User: The target is bacteriohemerythrin from a Rhodospirillaceae bacterium. The site is a mostly helical surface with some adjoining loop residues, and the binder is a nanobody.

Target sequence: MEWKLEYSVGDEDLDRDHMSILNALDRVKKAQKNNLEDDFIGILLTQLVEYVDGHFAKEEEYMAKIGFPGLAEHHDRHVEMKAELIRQRGEFLKDGKANFDELTPFLNDWWEKHILEADMDYKLYAESNL

Starting nanobody: DVQLVESGGGLVQPGGSLRLSCAYSGSIYSGSFLDWYRQAPGKERELVAGILVGDGDIADSTNYADSVKGRFTISRDSAKNTVYLQMNSLKPEDTAVYYCNAFRLTRYILYDYWGQGTQVTVSS

How do the two meet?

Reply: Every structure and binding outcome discussed here is computed rather than measured. Numbering runs sequentially along each chain, without an antibody scheme.

The binder's Phe33 in CDR1 and Leu52 in CDR2 cover a hydrophobic patch around target Phe40 and Ile43. Its framework lies against target Asn34 through Glu37, while CDR3 reaches from target Ser20 and Arg27 across to Tyr51 and Asp53. This design is our initial reference, meaning the best so far, on which each candidate is built and against which it is judged.

User: The first candidate combines Y108V and D112E in CDR3. Tyr108 grazes target Tyr51, while Asp112 hydrogen-bonds to target Asn23 and forms a salt bridge with Arg27. What happens?

Reply: Predicted binding is about the same, so the reference stays. Val108 also only brushes Tyr51, and Glu112 keeps both polar interactions. The carboxylate apparently reaches its partners from either length of side chain.

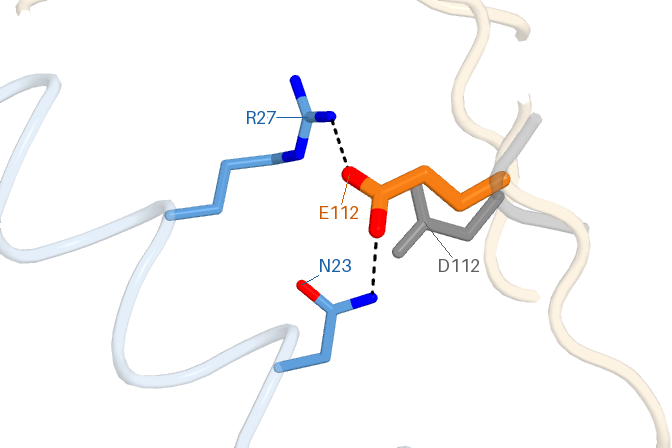
D112E beside target Asn23 and Arg27, with the old side chain gray, the new one orange and target residues blue. Each close-up shows one of several predicted models, with close polar atoms joined by dashes; the text follows the consensus of the predictions, so the two can differ.

User: What about L110F in CDR3, where the leucine rests against target Ser20?

Reply: This replacement is predicted to strengthen binding and joins the reference. Phe110 keeps Ser20 and also reaches target Asn23 and Tyr51. The broad ring probably spans a gap between helices that leucine leaves open.

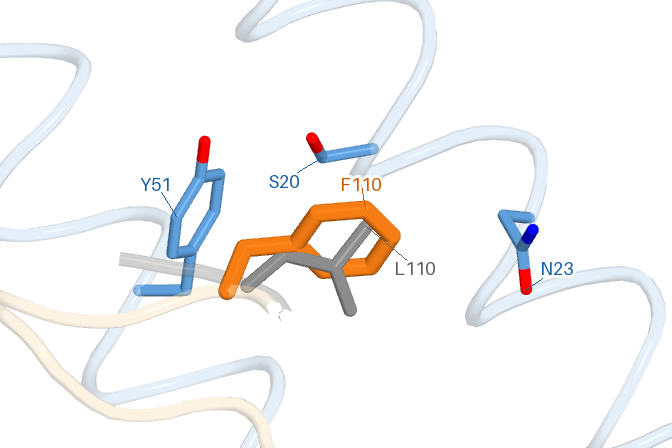
L110F with target Ser20, Asn23 and Tyr51.

User: Next come L52F in CDR2 and F103Q in CDR3. Leu52 touches target Phe40 and Ile43, and Phe103 touches target Ala24, Arg27 and Leu44.

Reply: The pair underperforms in silico and is dropped. Phe52 keeps the same partners. Gln103 touches and hydrogen-bonds to Arg27 but loses Ala24 and Leu44, and binder Leu105 loses its backbone hydrogen bond to target Gln47. A polar amide may suit this partly greasy spot poorly, though either replacement could be responsible.

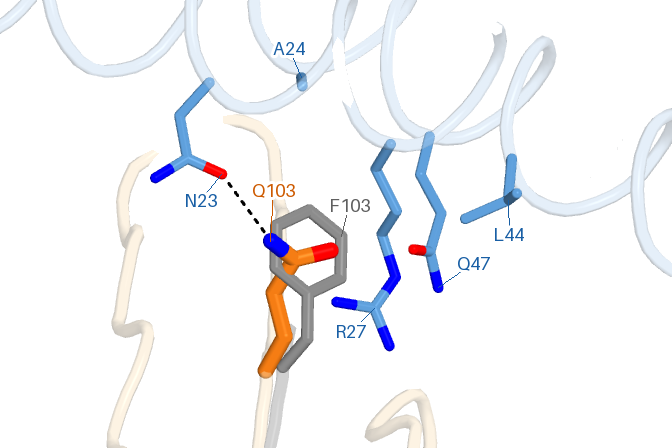
F103Q among target Ala24, Arg27, Leu44 and Gln47.

User: And L105I? This CDR3 leucine lies against target Gln47, Leu48 and Tyr51, besides making that backbone bond.

Reply: The modelled interface holds roughly level, and the reference keeps leucine. Ile105 still meets Gln47 and Tyr51, without the Leu48 contact or the hydrogen bond, which suggests that those are dispensable here.

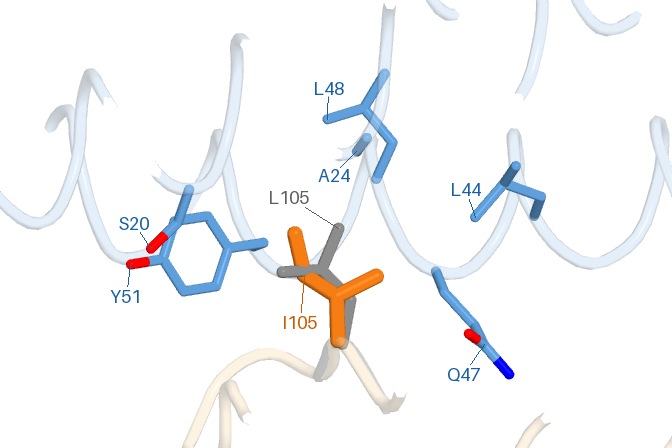
L105I near target Gln47, Leu48 and Tyr51.

User: Suppose F33L in CDR1 accompanies F103L. Phe33 covers target Phe40, Ile43 and Leu44, and Phe103 covers target Ala24, Arg27 and Leu44.

Reply: The modelled interface deteriorates, so neither is kept. Leu33 loses Ile43, Leu103 retains only Arg27, and binder Leu105 parts from target Leu48. Removing both rings probably thins the hydrophobic packing, but this candidate cannot separate their effects.

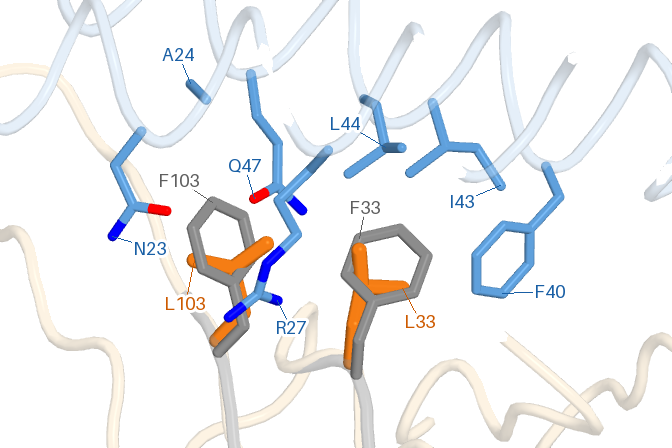
F33L and F103L with target Ala24, Arg27, Phe40, Ile43 and Leu44.

User: How does R107L fare? In CDR3, Arg107 lies along target Asp53 and Gly54 and forms a salt bridge with the aspartate.

Reply: It is predicted to weaken binding greatly, and arginine stays. Leu107 touches only Gly54. Binder Phe110 also loses target Tyr51, although binder Tyr37 gains target Lys30. The likely cost is the salt bridge, which may anchor this part of the loop.

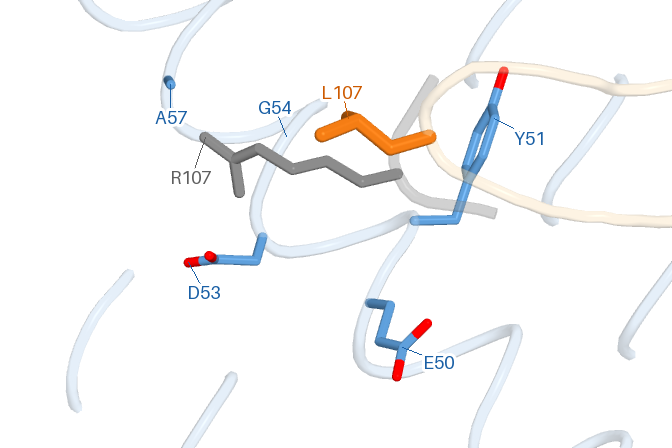
R107L beside target Tyr51, Asp53 and Gly54.

User: Its neighbour Thr106 makes only glancing contact with target Glu50 and Tyr51. What does T106I do?

Reply: It underperforms the reference in silico and is set aside. Ile106 settles against target Gln47, and binder Tyr37 and Tyr108 pick up target Lys30 and Gly54, respectively. However, binder Leu105 loses its backbone bond to Gln47. Since L105I sheds that bond harmlessly, a shift in loop shape may be the better explanation.

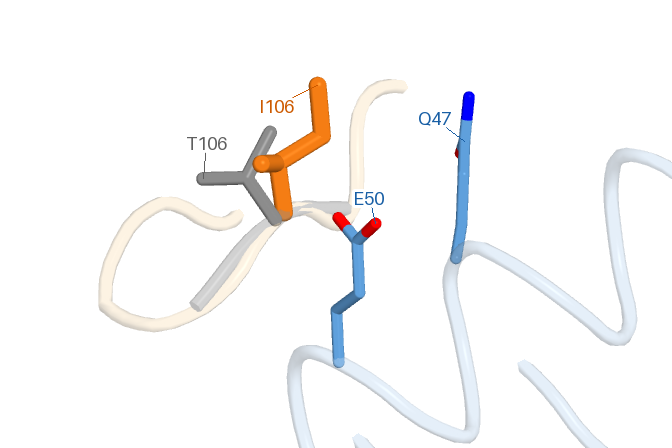
T106I with target Gln47 and Glu50.

User: What if F103L and L105I come together? Phe103 contacts target Ala24, Arg27 and Leu44, while Leu105 contacts target Gln47, Leu48 and Tyr51.

Reply: The modelled interface improves, and the reference now carries both alongside L110F. Leu103 touches just Arg27, and Ile105 touches Gln47 and Tyr51 without the backbone bond. Binder Phe110 gains target Ala24, while binder Asp35 loses a salt bridge to Arg27.

Perhaps the smaller residue at 103 lets Phe110 settle closer. Yet L105I alone changes little, and F103L with F33L does worse, so the credit belongs to the combination.

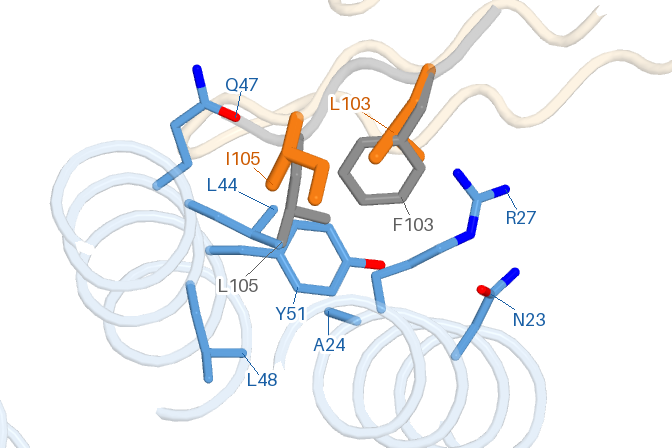
F103L and L105I among target Ala24, Arg27, Gln47 and Tyr51.

User: Binder Phe110 now meets target Ser20, Asn23, Ala24 and Tyr51. How does F110M compare?

Reply: Binding is predicted to weaken, so phenylalanine remains. Met110 keeps all those partners except Asn23, which also loses its hydrogen bond from binder Asp112. Binder Asp35 regains its bridge to target Arg27 and binder Arg107 reaches target Glu50, but a flexible chain probably fills this space less well than a flat ring.

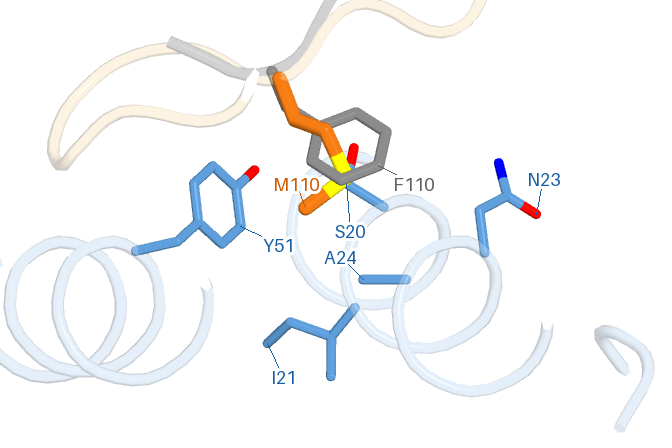
F110M with target Ser20, Asn23, Ala24 and Tyr51.

User: And F110H, putting a different ring against those same target residues?

Reply: That candidate underperforms badly in silico and is discarded. No reliable binding arrangement emerges, so its contacts cannot be read. Histidine is smaller and more polar, suggesting that aromatic character alone is insufficient.

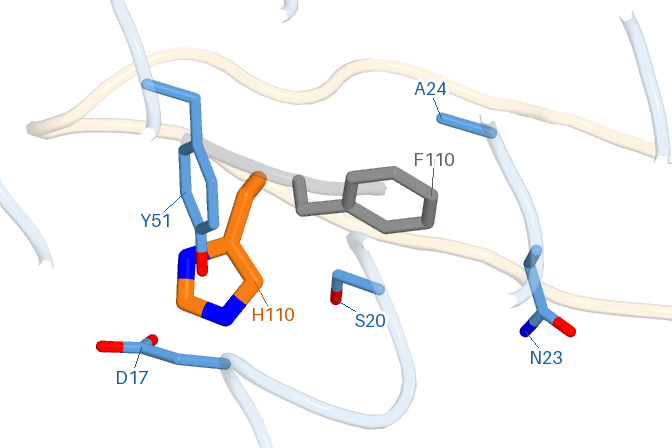
F110H with target Asp17, Ser20, Asn23, Ala24 and Tyr51.

User: In the current reference, binder Phe33 sits against target Phe40 and Leu44. What comes of F33Y?

Reply: It roughly ties in silico, leaving the reference unchanged. Tyr33 preserves the packing and adds hydrogen bonding to the backbone of Phe40 and Leu44. That may merely repay the cost of taking its hydroxyl out of water.

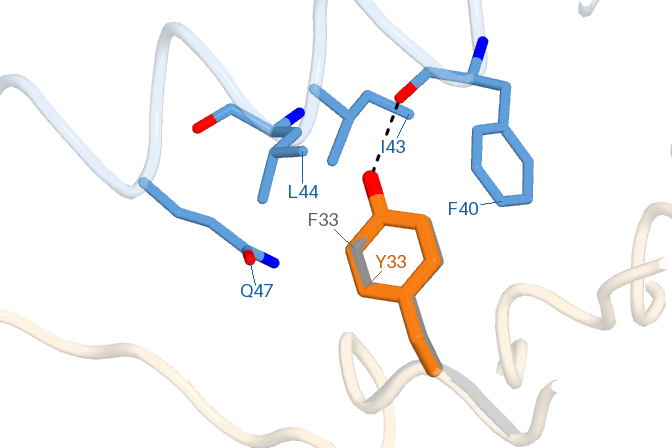
F33Y beside target Phe40, Ile43, Leu44 and Gln47.

User: What about F33L by itself, on that same patch?

Reply: It is predicted to weaken binding and is not adopted. Leu33 still touches Phe40 and Leu44, so the contacts do not explain the difference. With tyrosine tolerated, a reasonable inference is that this patch prefers a broad aromatic face.

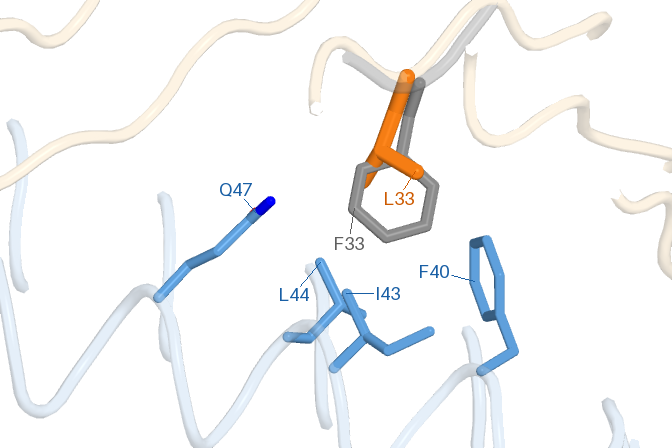
F33L beside target Phe40, Ile43, Leu44 and Gln47.

User: Binder Leu103 leans on target Arg27. What follows from L103A?

Reply: The modelled interface deteriorates, and leucine is retained. Ala103 scarcely reaches Arg27, although binder Phe33 gains target Gln47 and binder Asp35 again pairs with Arg27. A methyl group is probably too short to support the arginine's long side chain.

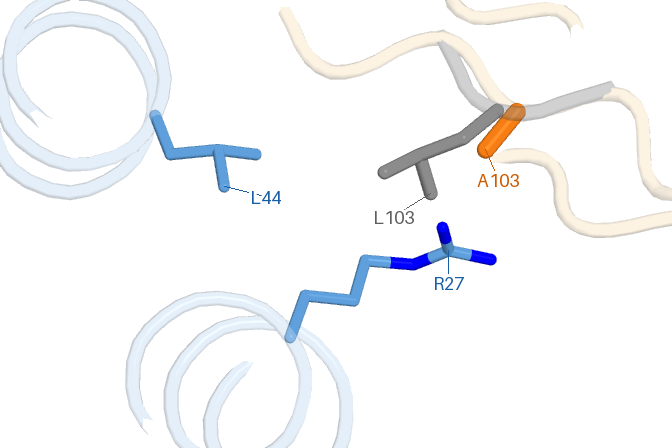
L103A with target Arg27 and Leu44.

User: Consider R107K with F110I. Arg107 has its salt bridge to target Asp53 and touches Gly54, while Phe110 spans target Ser20, Asn23, Ala24 and Tyr51.

Reply: Predicted binding weakens sharply, and the reference stands. Lys107 only skims target Glu50, Tyr51 and Gly54, making no salt bridge despite its charge. Ile110 loses Asn23 and Ala24. Arginine's reach and phenylalanine's breadth may both matter, though their shares cannot be separated.

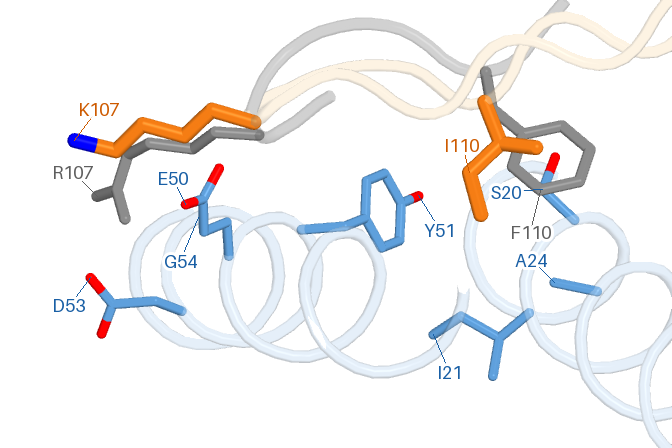
R107K and F110I among target Ser20, Ala24, Tyr51, Asp53 and Gly54.

User: How about I105T, where the binder's isoleucine touches target Gln47 and Tyr51?

Reply: It underperforms in silico, so isoleucine stays. Thr105 has the same partners, but binder Phe110 loses target Ala24 as binder Tyr37 gains packing against target Arg27. Leucine and isoleucine both serve at 105, so threonine may be too small or too polar.

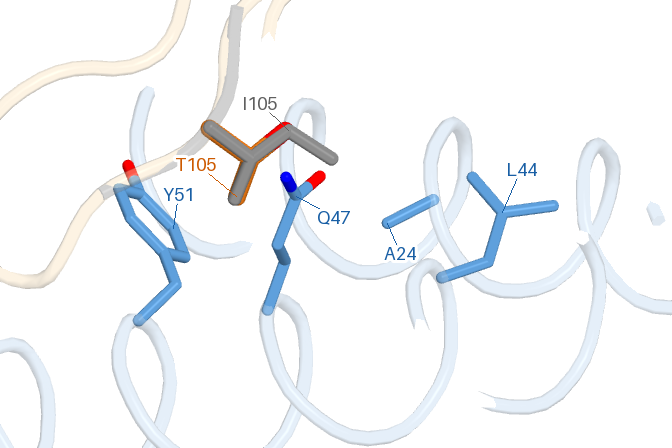
I105T near target Ala24, Leu44, Gln47 and Tyr51.

User: Back in CDR2, Leu52 rests on target Phe40 and Ile43. What is the effect of L52I?

Reply: This candidate outperforms the reference in silico and takes its place. Ile52 keeps both partners, and binder Asp35 and Leu47 now also press against Phe40, while binder Asn63 loses its hydrogen bond to the backbone of target Glu37. Branching closer to the backbone may let neighbouring side chains gather around the target's ring.

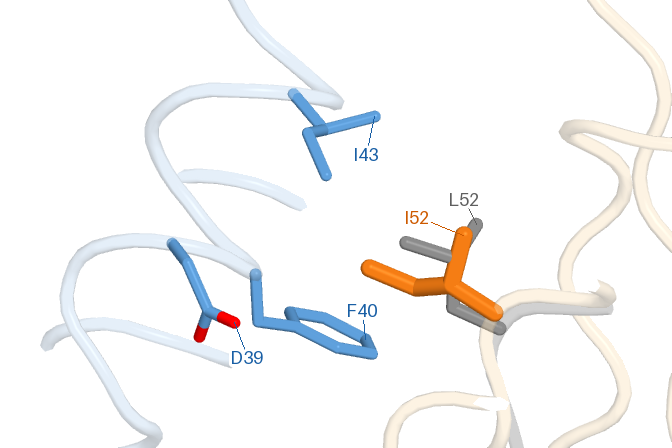
L52I with target Asp39, Phe40 and Ile43.

User: What about L103Q plus F110I? Leu103 contacts target Arg27, and Phe110 still covers target Ser20, Asn23, Ala24 and Tyr51.

Reply: The modelled interface deteriorates severely, and both are rejected. The binder cannot be placed with confidence, leaving no contacts to interpret. Each new residue also appears in an earlier losing pair, and together they may remove too much hydrophobic surface from CDR3, but neither is tested alone.

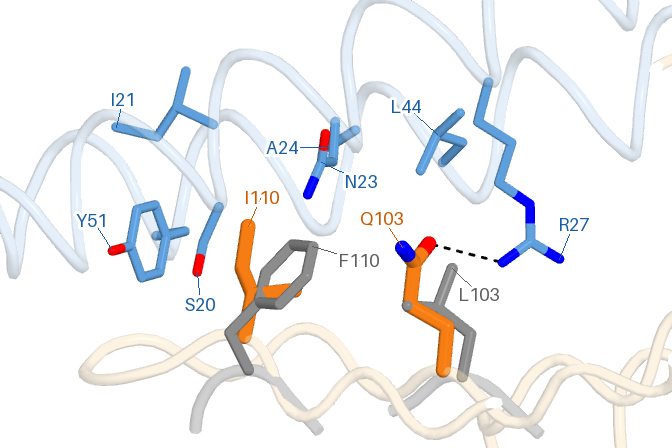
L103Q and F110I with target Ser20, Asn23, Ala24, Arg27 and Tyr51.

User: And T106I on this reference, where binder Thr106 just brushes target Tyr51?

Reply: Here it is predicted to weaken binding greatly, so threonine stays. The prediction yields no trustworthy pose, and contacts cannot explain the loss. Setbacks on two different references suggest that threonine helps shape CDR3 despite hardly touching the target.

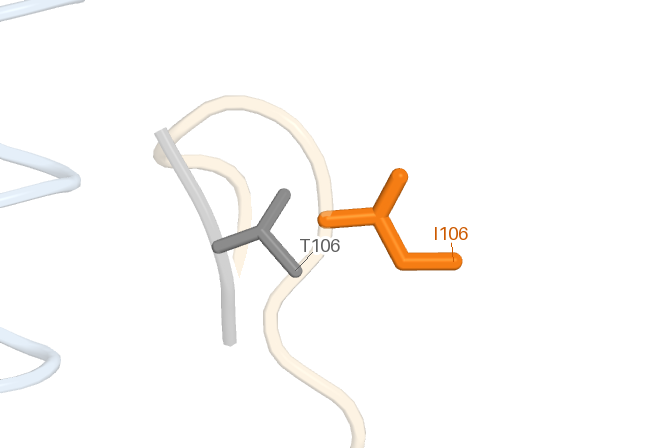
T106I laid onto the reference's pose, with no target residue near enough to draw.

User: Which design comes out best overall?

Reply: The one carrying L52I, F103L, L105I and L110F. It far outperforms the starting nanobody in silico, and its interface is confidently predicted.

Final sequence: DVQLVESGGGLVQPGGSLRLSCAYSGSIYSGSFLDWYRQAPGKERELVAGIIVGDGDIADSTNYADSVKGRFTISRDSAKNTVYLQMNSLKPEDTAVYYCNALRITRYIFYDYWGQGTQVTVSS

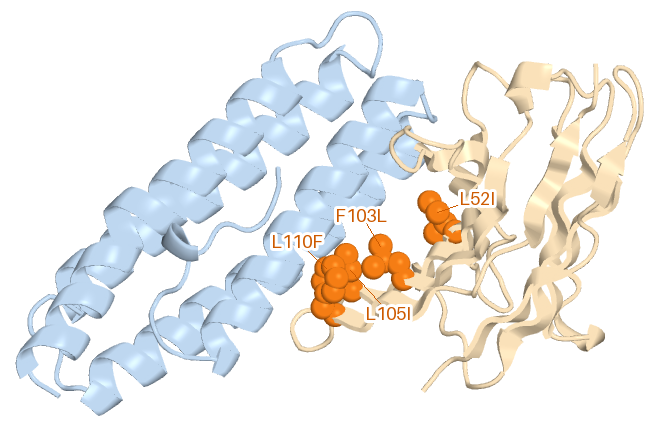
The whole final complex, with the target pale blue, the binder pale orange and side chains that differ from the start as orange spheres.

User: So what does this target want from a binder?

Reply: In CDR3, the predictions favor phenylalanine at 110 to span target Ser20, Asn23, Ala24 and Tyr51, and arginine at 107 to reach target Asp53. They favor medium-sized hydrophobic side chains at 103 and 105, with leucine and isoleucine together meeting target Arg27, Gln47 and Tyr51. At binder position 112, either acidic residue appears able to engage target Asn23 and Arg27.

Around target Phe40, they favor an aromatic ring at binder position 33 and isoleucine at 52. The framework adds contacts that no candidate tests directly, including binder Tyr37 with target Arg27, binder Asp66 with target Asn34 and Asn35, and binder Lys69 with target Glu37.

The predictions argue against leucine at binder positions 33 or 107, alanine at 103, threonine at 105, isoleucine at 106, and methionine or histidine at 110. Glutamine at 103, lysine at 107, isoleucine at 110 and phenylalanine at 52 are also suspect, though only from paired replacements.